Mutating a minibinder against a HutD family protein

Our target was a HutD family protein from Pseudomonadota. The site was a surface of beta strands and neighbouring loops, where hydrophobic patches lay among charged side chains.

The target sequence: MARLIPHASLLPAAWKNGAGSTTEIAVFPDGAGFDDFDWRISLATIAQSGPFSVFPGIDRSLMLVDGDSVALTLDGERRVALSAAQPLLWFPGEAAVTADVTSATTDFNVMTRRSRCRHQLERVILPARLARRSGTTLLFLADGGRAELRGGAGHFTLGRYDALLLDAADAPEWTIDAAAGTLFVADLMT

The starting minibinder, 66 residues long: MARRLSERERERLREIVRRAAEKAGIPVEEIDFEEQYAWGGQPWRDNGTLQAPVWLKDGTYVNVPV

Folding the sequences together gives this model.
């Protein structure tokens, strides 16, 4: 059953160090904590430079949603800059990652427990047609003010940062009608 | 962090990365294949086009179309 997740219904949680906040968009199993989720999808604001938490056994992807750039230092050596042109870094949760920002960024974060789950990401320029790649798909309106999503009998309206969570009973193909915008698609595989 | 790849998997990864880098105008000698085997990255799609992560010897990480 498709589930609309309005951004306005979500609660941001400030980081302990004060450098940012995280808003959980969805988690599986529902209500799971950091020790027992199969997958977790969140939107983070990185407001100041600082380290990421370490998540053993987890594969992560970070995709830039808004802001100029964020520089990531992995294991104290490798430096990667995310930008609109190069927005995605995949990394193991065991990596020691430090983020450096000159202004705040908003970032889309996907975590999957390596022993149980994998993820694949897509950025889609709207309007578009979308073919899902798994029985669990999260659609996230990363840019644009409004999109109309239609698949089978399903019809949903998304505003900026709203998400739609699809399961195996939902249509495999969706039409996304919008004047302009960007959709992030996370397909989760078990 | 570093995944254990068989030699066959390493050869396949080298070929995919070499072809993607060539199309993007990145010289093969600039590719850090040891980092490629260790970190690899997950391919992703940018508006339908498959993107491959490439690690360079100068420390640069880029996603290039495949």
């Amino acid at each position: 059953m498709a589930r609309l997740i309005p951004h306005a219904s979500l609660l941001p949680a400030a980081w302990k160090n004060g450098a940012g906040s995280t808003t959980e968009i969805a988690v599986f199993p529902d209500g799971a904590g950091f020790d027992d989720f199969d997958w977790r999808i969140s939107l983070a604001t990185i407001a100041q430079s600082g380290p990421f938490s370490v998540f053993p056994g987890i594969d992560r992807s970070l995709m830039l949603v808004d802001g100029d750039s964020v520089a990531l230092t992995l294991d104290g050596e490798r430096r990667v800059a995310l930008s609109a042109a190069q927005p995605l870094l995949w990394f193991p949760g065991e990596a020691a990652v430090t983020a450096d920002v000159t202004s705040a960024t908003t970032d889309f974060n996907v975590m999957t427990r390596r022993s149980r789950c994998r993820h694949q990401l897509e950025r889609v320029i709207l309007p578009a047609r979308l073919a899902r790649r798994s029985g669990t798909t999260l659609l996230f309106l990363a840019d644009g003010g409004r999109a109309e999503l239609r698949g089978g009998a399903g019809h949903f309206t998304l505003g900026r940062y709203d998400a739609l969570l699809l399961d195996a009973a939902d249509a495999p193909e969706w039409t996304i009608d919008a004047a302009a915008g960007t959709l992030f698609v996370a397909d989760l595989m078990t | 962090m570093a995944r254990r790849l068989s030699e066959r998997e390493r050869e396949r990864l080298r070929e995919i990365v070499r072809r993607a880098a060539e199309k993007a105008g990145i010289p093969v000698e600039e590719i850090d294949f040891e980092e490629q085997y260790a970190w690899g990255g997950q391919p992703w799609r940018d508006n339908g086009t498959l993107q491959a992560p490439v690690w360079l010897k100068d420390g640069t990480y880029v996603n290039v179309p495949v």

None of these binders was made or tested, so every structure and outcome here is a prediction. A script chose the mutations, applying each set to the best design so far, which I will call the parent. Mutated positions are always the binder's, and I will flag the target's residues as we go.

1. We began with W to Y at position 39, in the second helix, and N to Q at position 63, in the third strand. W39 had rested against target L74, D75, P92 and A95, and the N63 backbone had hydrogen-bonded to target Q86. Set against the parent, the mutant was predicted to bind better, and both mutations were kept. Y39 hydrogen-bonded to target D75, and Q63 to the backbone of target L88. The new hydroxyl and longer amide probably reached partners their predecessors could not, though either might have supplied the gain.

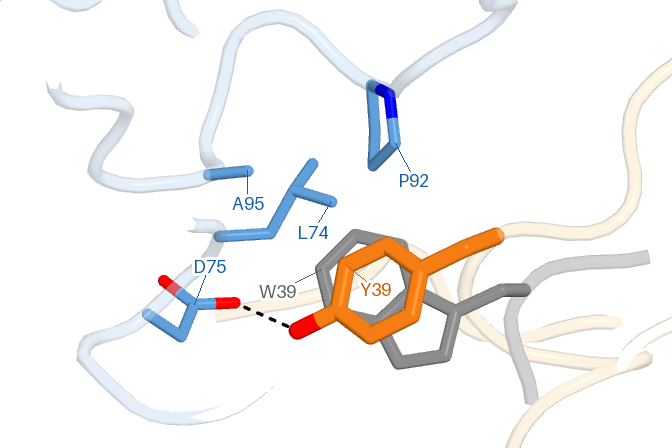
W to Y at position 39 beside target L74, D75, P92 and A95, with the old side chain gray, the new one orange and target residues blue. In every panel, a dashed line is a polar contact in that particular model; a bond that most other predictions lack is treated as absent in the text.

2. Next came D to Y at position 46, in the first strand, and N to M at position 47, in the following loop. D46 had formed a salt bridge with target R123, while N47 had hydrogen-bonded to the target backbone at R123 and I125. Of the two designs, the better predicted binder was the parent, by far. The mutant could not be placed reliably, so I can only infer that losing the charge, the amide or both was costly.

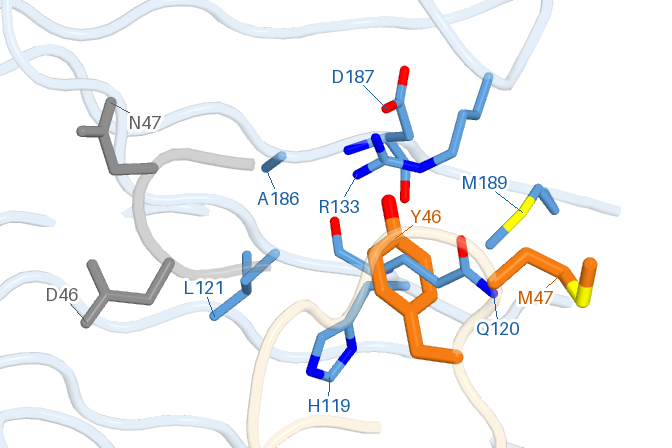
D to Y at position 46 and N to M at position 47, overlaid on the parent's pose near target Q120, L121 and R133.

3. This mutant carried R to Y at position 45 and Y to H at position 61. R45, in the first strand, had paired with the target backbone at L121 and R123. Y61, in the third, had touched target V80, Q86, L88 and L89. Predicted binding was about unchanged, and the parent stayed. Y45 preserved the pairing, which uses only backbone atoms, and removed a positive charge near target R133, while H61 touched only target V80. A gain and a loss may have cancelled.

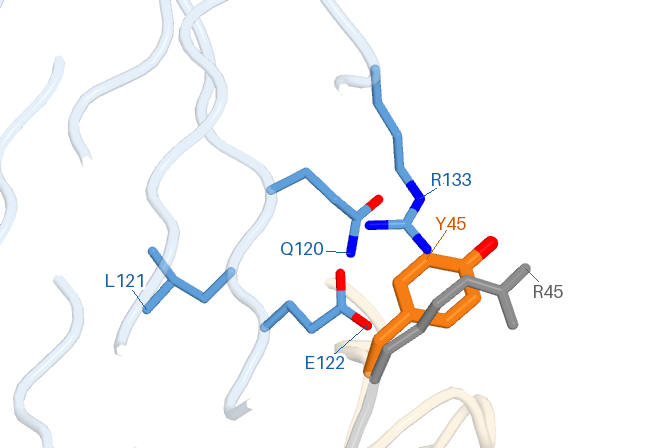
R to Y at position 45, with target Q120, L121, E122 and R133.

4. In the second strand, we had Q to M at position 51 and W to Y at position 55. Q51 had lacked a lasting contact, and W55 had leaned on target R78 and V80. The computed effect was an improvement, and this mutant became the parent. M51 found no steady partner. Y55 touched only target R78, which now hydrogen-bonded to the binder backbone at L56, G59 and T60. Perhaps the smaller ring let that arginine settle closer.

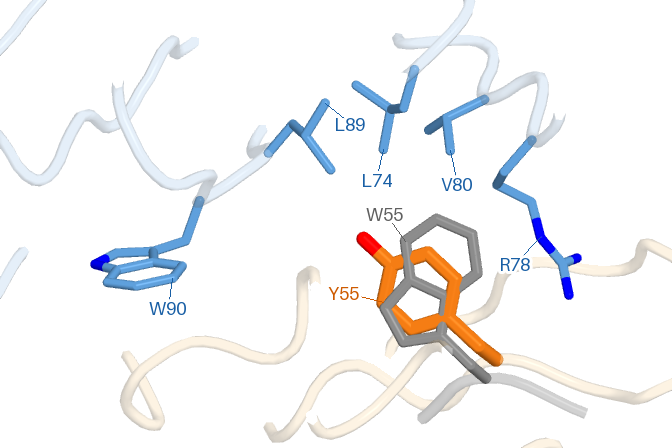
W to Y at position 55, with target L74, R78, V80 and L89.

5. Then came D to Y at position 46, L to V at position 56 and Y to I at position 61. D46 had paired with target R123, the L56 backbone with target R78, and Y61 had contacted target V80, Q86, L88 and L89. Modelled binding was judged far worse than the parent's. Y46 lay against target R123 without a salt bridge, I61 lost target L88 and L89, and the backbone bonds to target R78 disappeared. Any of these losses could have mattered.

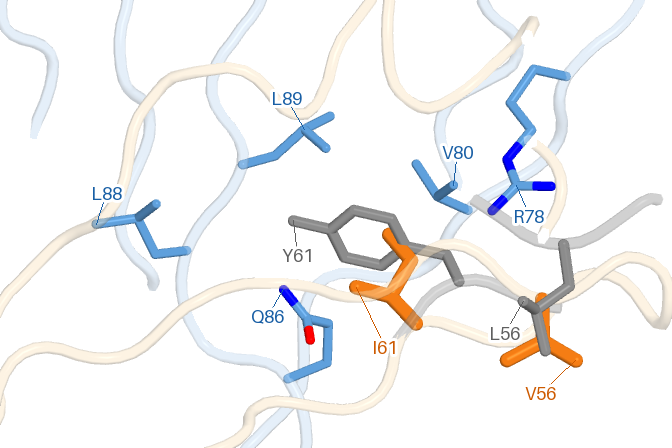
Y to I at position 61 and L to V at position 56, with target R78, V80, Q86 and L89.

6. Here the mutations were Q to H at position 42, in a loop, and W to I at position 44, in the first strand. Q42 had only grazed the target, whereas W44 had nestled against target M63, P87 and L88. Between parent and mutant, the prediction strongly favored the parent. H42 met target W90, but I44 touched only target L88 and L121, and binder Q63 lost its bond to target L88. Isoleucine probably could not cover the patch that the broad indole had.

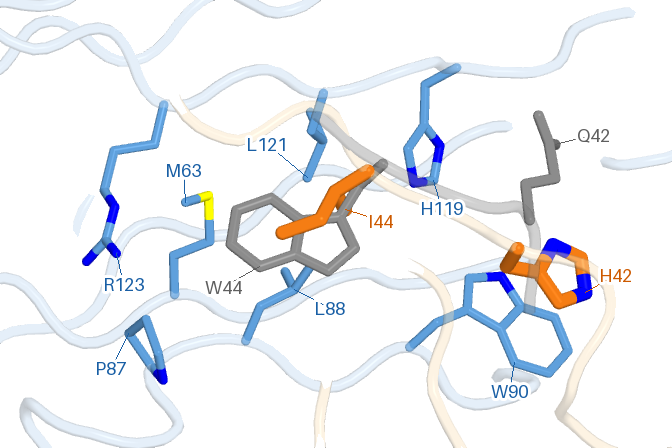
W to I at position 44 and Q to H at position 42, with target M63, P87, L88 and W90.

7. Two loop mutations followed, R to K at position 3 and G to S at position 41. R3 had made a salt bridge with target D59 and touched target P92 and R114, while G41 had brushed target W90. Expected binding stayed about level, so neither was kept. K3 held no steady contact, and S41 remained marginal. The salt bridge may have been worth little, given the like charge of target R114 nearby.

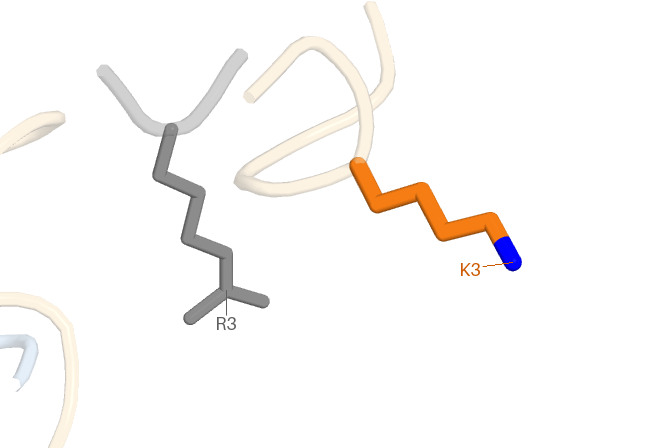
R to K at position 3, with the parent overlaid on the new pose and no target residue close enough to draw.

8. This mutant restored three starting residues: Y to W at position 39, Y to W at position 55 and Q to N at position 63. On the target, Y39 had engaged L74 and D75, Y55 had touched R78, and Q63 had bonded to Q86 and L88. The predicted effect was weaker binding. The tryptophans touched more residues, but hydrogen bonds to target D75 and L88 vanished, as did those from binder G59 and T60 to target R78. Extra packing apparently did not repay them.

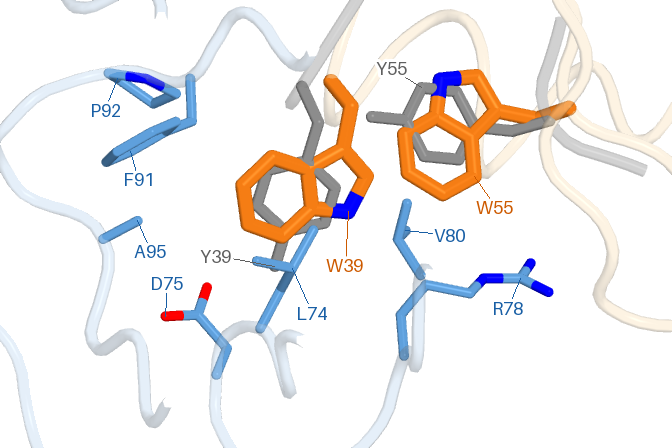
Y to W at positions 39 and 55, with target L74, D75, R78, V80 and P92.

9. Next were D to N at position 32, Y to S at position 39 and Q to H at position 63. D32, in a loop, had skimmed target R78, Y39 had engaged target L74 and D75, and Q63 had bonded to target Q86 and L88. Against the parent, computed binding was far worse. N32 had no stable partner, and H63 preserved glutamine's bonds. S39 left its patch and bonded to target R78, which lost its links to the binder backbone. I suspect the serine, although it was never tried alone.

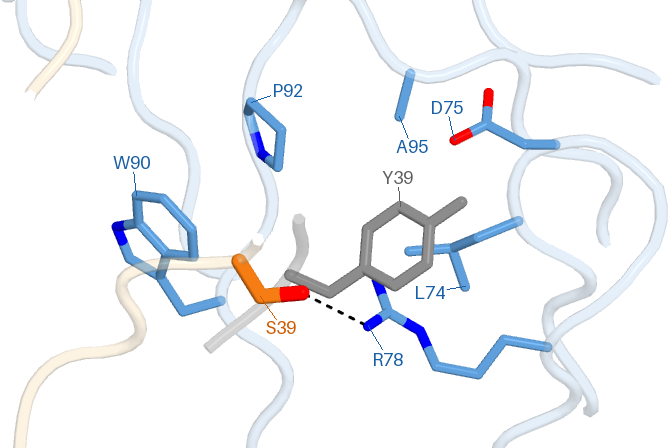
Y to S at position 39, with target L74, D75, R78 and P92.

10. We then had R to F at position 3, A to K at position 38 and Y to F at position 61. R3 had contacted target D59, P92 and R114, and the helical A38 had grazed target P92. Y61 had touched target V80 and L89 and bonded to target Q86 and L88. The better predicted binder was the mutant, and all three mutations went forward. F3 lay against target W90, P92, E94 and R114, K38 made only glancing contacts, and F61 kept the packing without the bonds. An uncharged ring plausibly suited the patch beside target R114, but the credit cannot be divided.

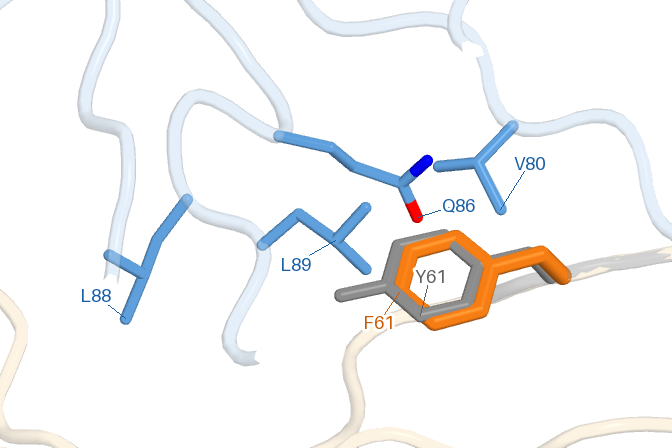
Y to F at position 61, with target V80, Q86, L88 and L89.

11. This mutant combined R to E at position 18, in the first helix, with V to A at position 66, the chain's end. Neither residue had engaged the target steadily. Modelled binding was essentially unchanged, and the parent remained. The replacements made no lasting contact either, which probably explains why even a charge reversal was tolerated.

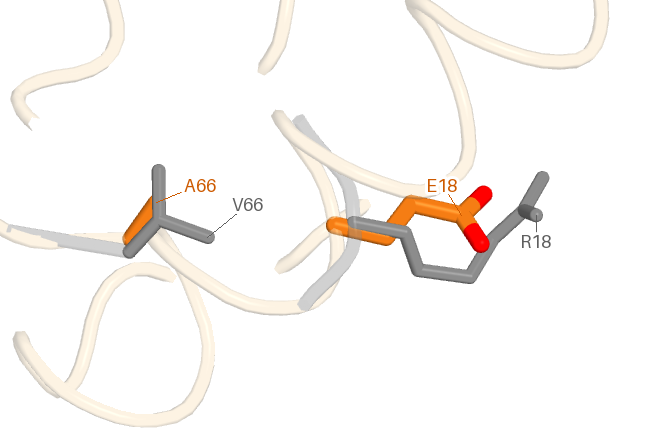
R to E at position 18 and V to A at position 66, with no target residue close enough to draw.

12. Next came D to G at position 46 and Q to N at position 63. D46 had paired with target R123, and Q63 with target Q86 and L88. The computed effect was a large drop in binding. Glycine could not form the salt bridge, and the shorter N63 bonded to target Q86 but missed L88. Every mutant lacking D46 fared far worse, which points to the acid, though other mutations always accompanied its loss.

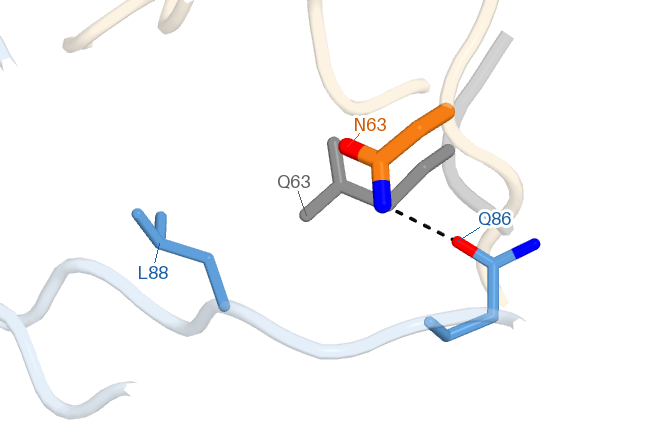
Q to N at position 63, with target Q86 and L88.

13. Here we had F to A at position 3 and Y to W at position 55. F3 had covered target W90, P92, E94 and R114, and Y55 had rested on target R78. Compared with the parent, predicted binding was worse. A3 lost the patch, though binder R4 took over part of it. W55 added target V80 and L89, but binder G59 and T60 released target R78. Either mutation could have been responsible.

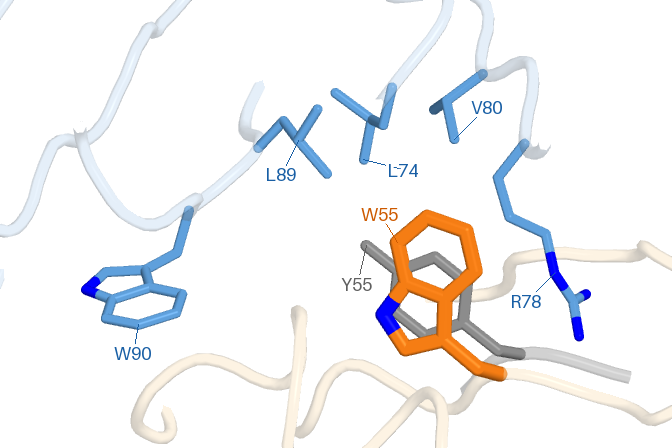
Y to W at position 55, with target L74, R78, V80 and L89.

14. This mutant carried Y to W at positions 39 and 55. Y39 had touched target L74 and bonded to target D75, while Y55 had lain against target R78. Of the pair, the parent was expected to bind better. Both tryptophans spread over more hydrophobic surface, but the bond to target D75 was lost, along with binder T60's bond to target R78. Since Q63 stayed, the tyrosines appeared to matter in their own right, singly or together.

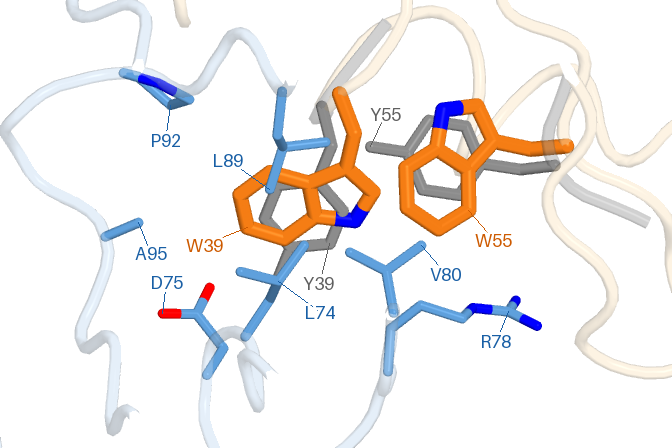
Y to W at positions 39 and 55, with target L74, D75, R78, L89 and P92.

15. Then came F to H at position 3 and Y to E at position 55. F3 had occupied the patch around target W90 and P92, and Y55 had touched target R78. Predicted binding was reduced. E55 gained a salt bridge to target R78, but H3 held no steady contact, and backbone bonds from binder R45 to target L121 and binder L56 to target R78 were lost. The new charge pair apparently did not compensate.

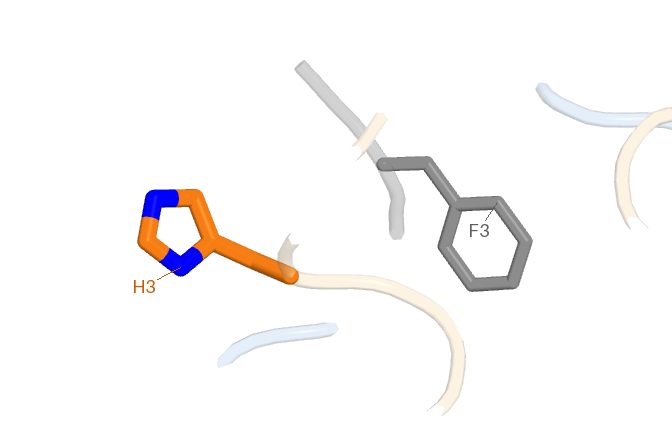
F to H at position 3, with the parent overlaid on the new pose and no target residue close enough to draw.

16. This mutant had E to A at position 35, T to K at position 60 and V to A at position 66. E35, in the second helix, had formed a salt bridge with target R78 while sitting near target E77. The T60 backbone had bonded to the same arginine, and V66 had lacked a partner. The modelled effect left binding comparable, and the parent was retained. K60 kept the backbone bond, A66 stayed unengaged, and binder Y39 gained a bond to target E77. A35 removed both an attraction and a repulsion, which may have balanced.

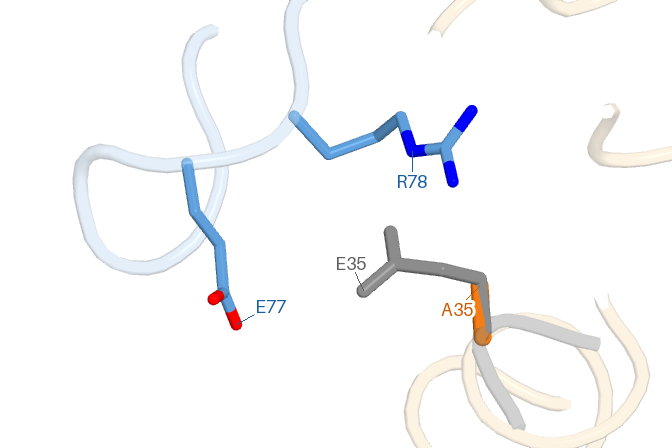
E to A at position 35, with target E77 and R78.

The best design was therefore the tenth mutant, predicted to bind far better than the start, with a confidently modelled interface. Its new residues were F3, K38, Y39, M51, Y55, F61 and Q63.

Its sequence: MAFRLSERERERLREIVRRAAEKAGIPVEEIDFEEQYKYGGQPWRDNGTLMAPVYLKDGTFVQVPV

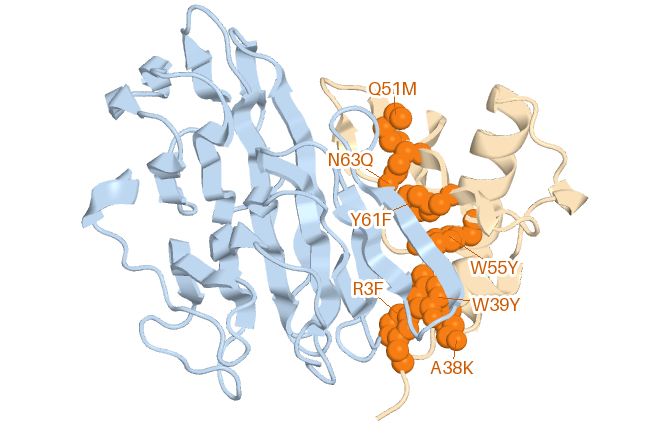
The whole final complex, with the target pale blue, the binder pale orange and side chains that differ from the start as orange spheres.

So what did this target want? Mutations always came in groups, so individual preferences are inferences. The predictions favored backbone pairing from binder positions 45 and 47 to target L121 and R123, supported by a large aromatic at 44 and an acid at 46. They favored tyrosine at 39 for bonding to target D75, and tyrosine at 55, with target R78 held by the binder backbone. Phenylalanine suited positions 3 and 61, and position 63 seemed to want a polar side chain long enough to reach target L88.

The predictions tolerated the changes tried at 18, 35, 41, 60 and 66. They argued against removing the acid at 46, replacing the rings at 39 or 44 with small side chains, or trading hydrogen bonds for tryptophan's bulk at 39 and 55.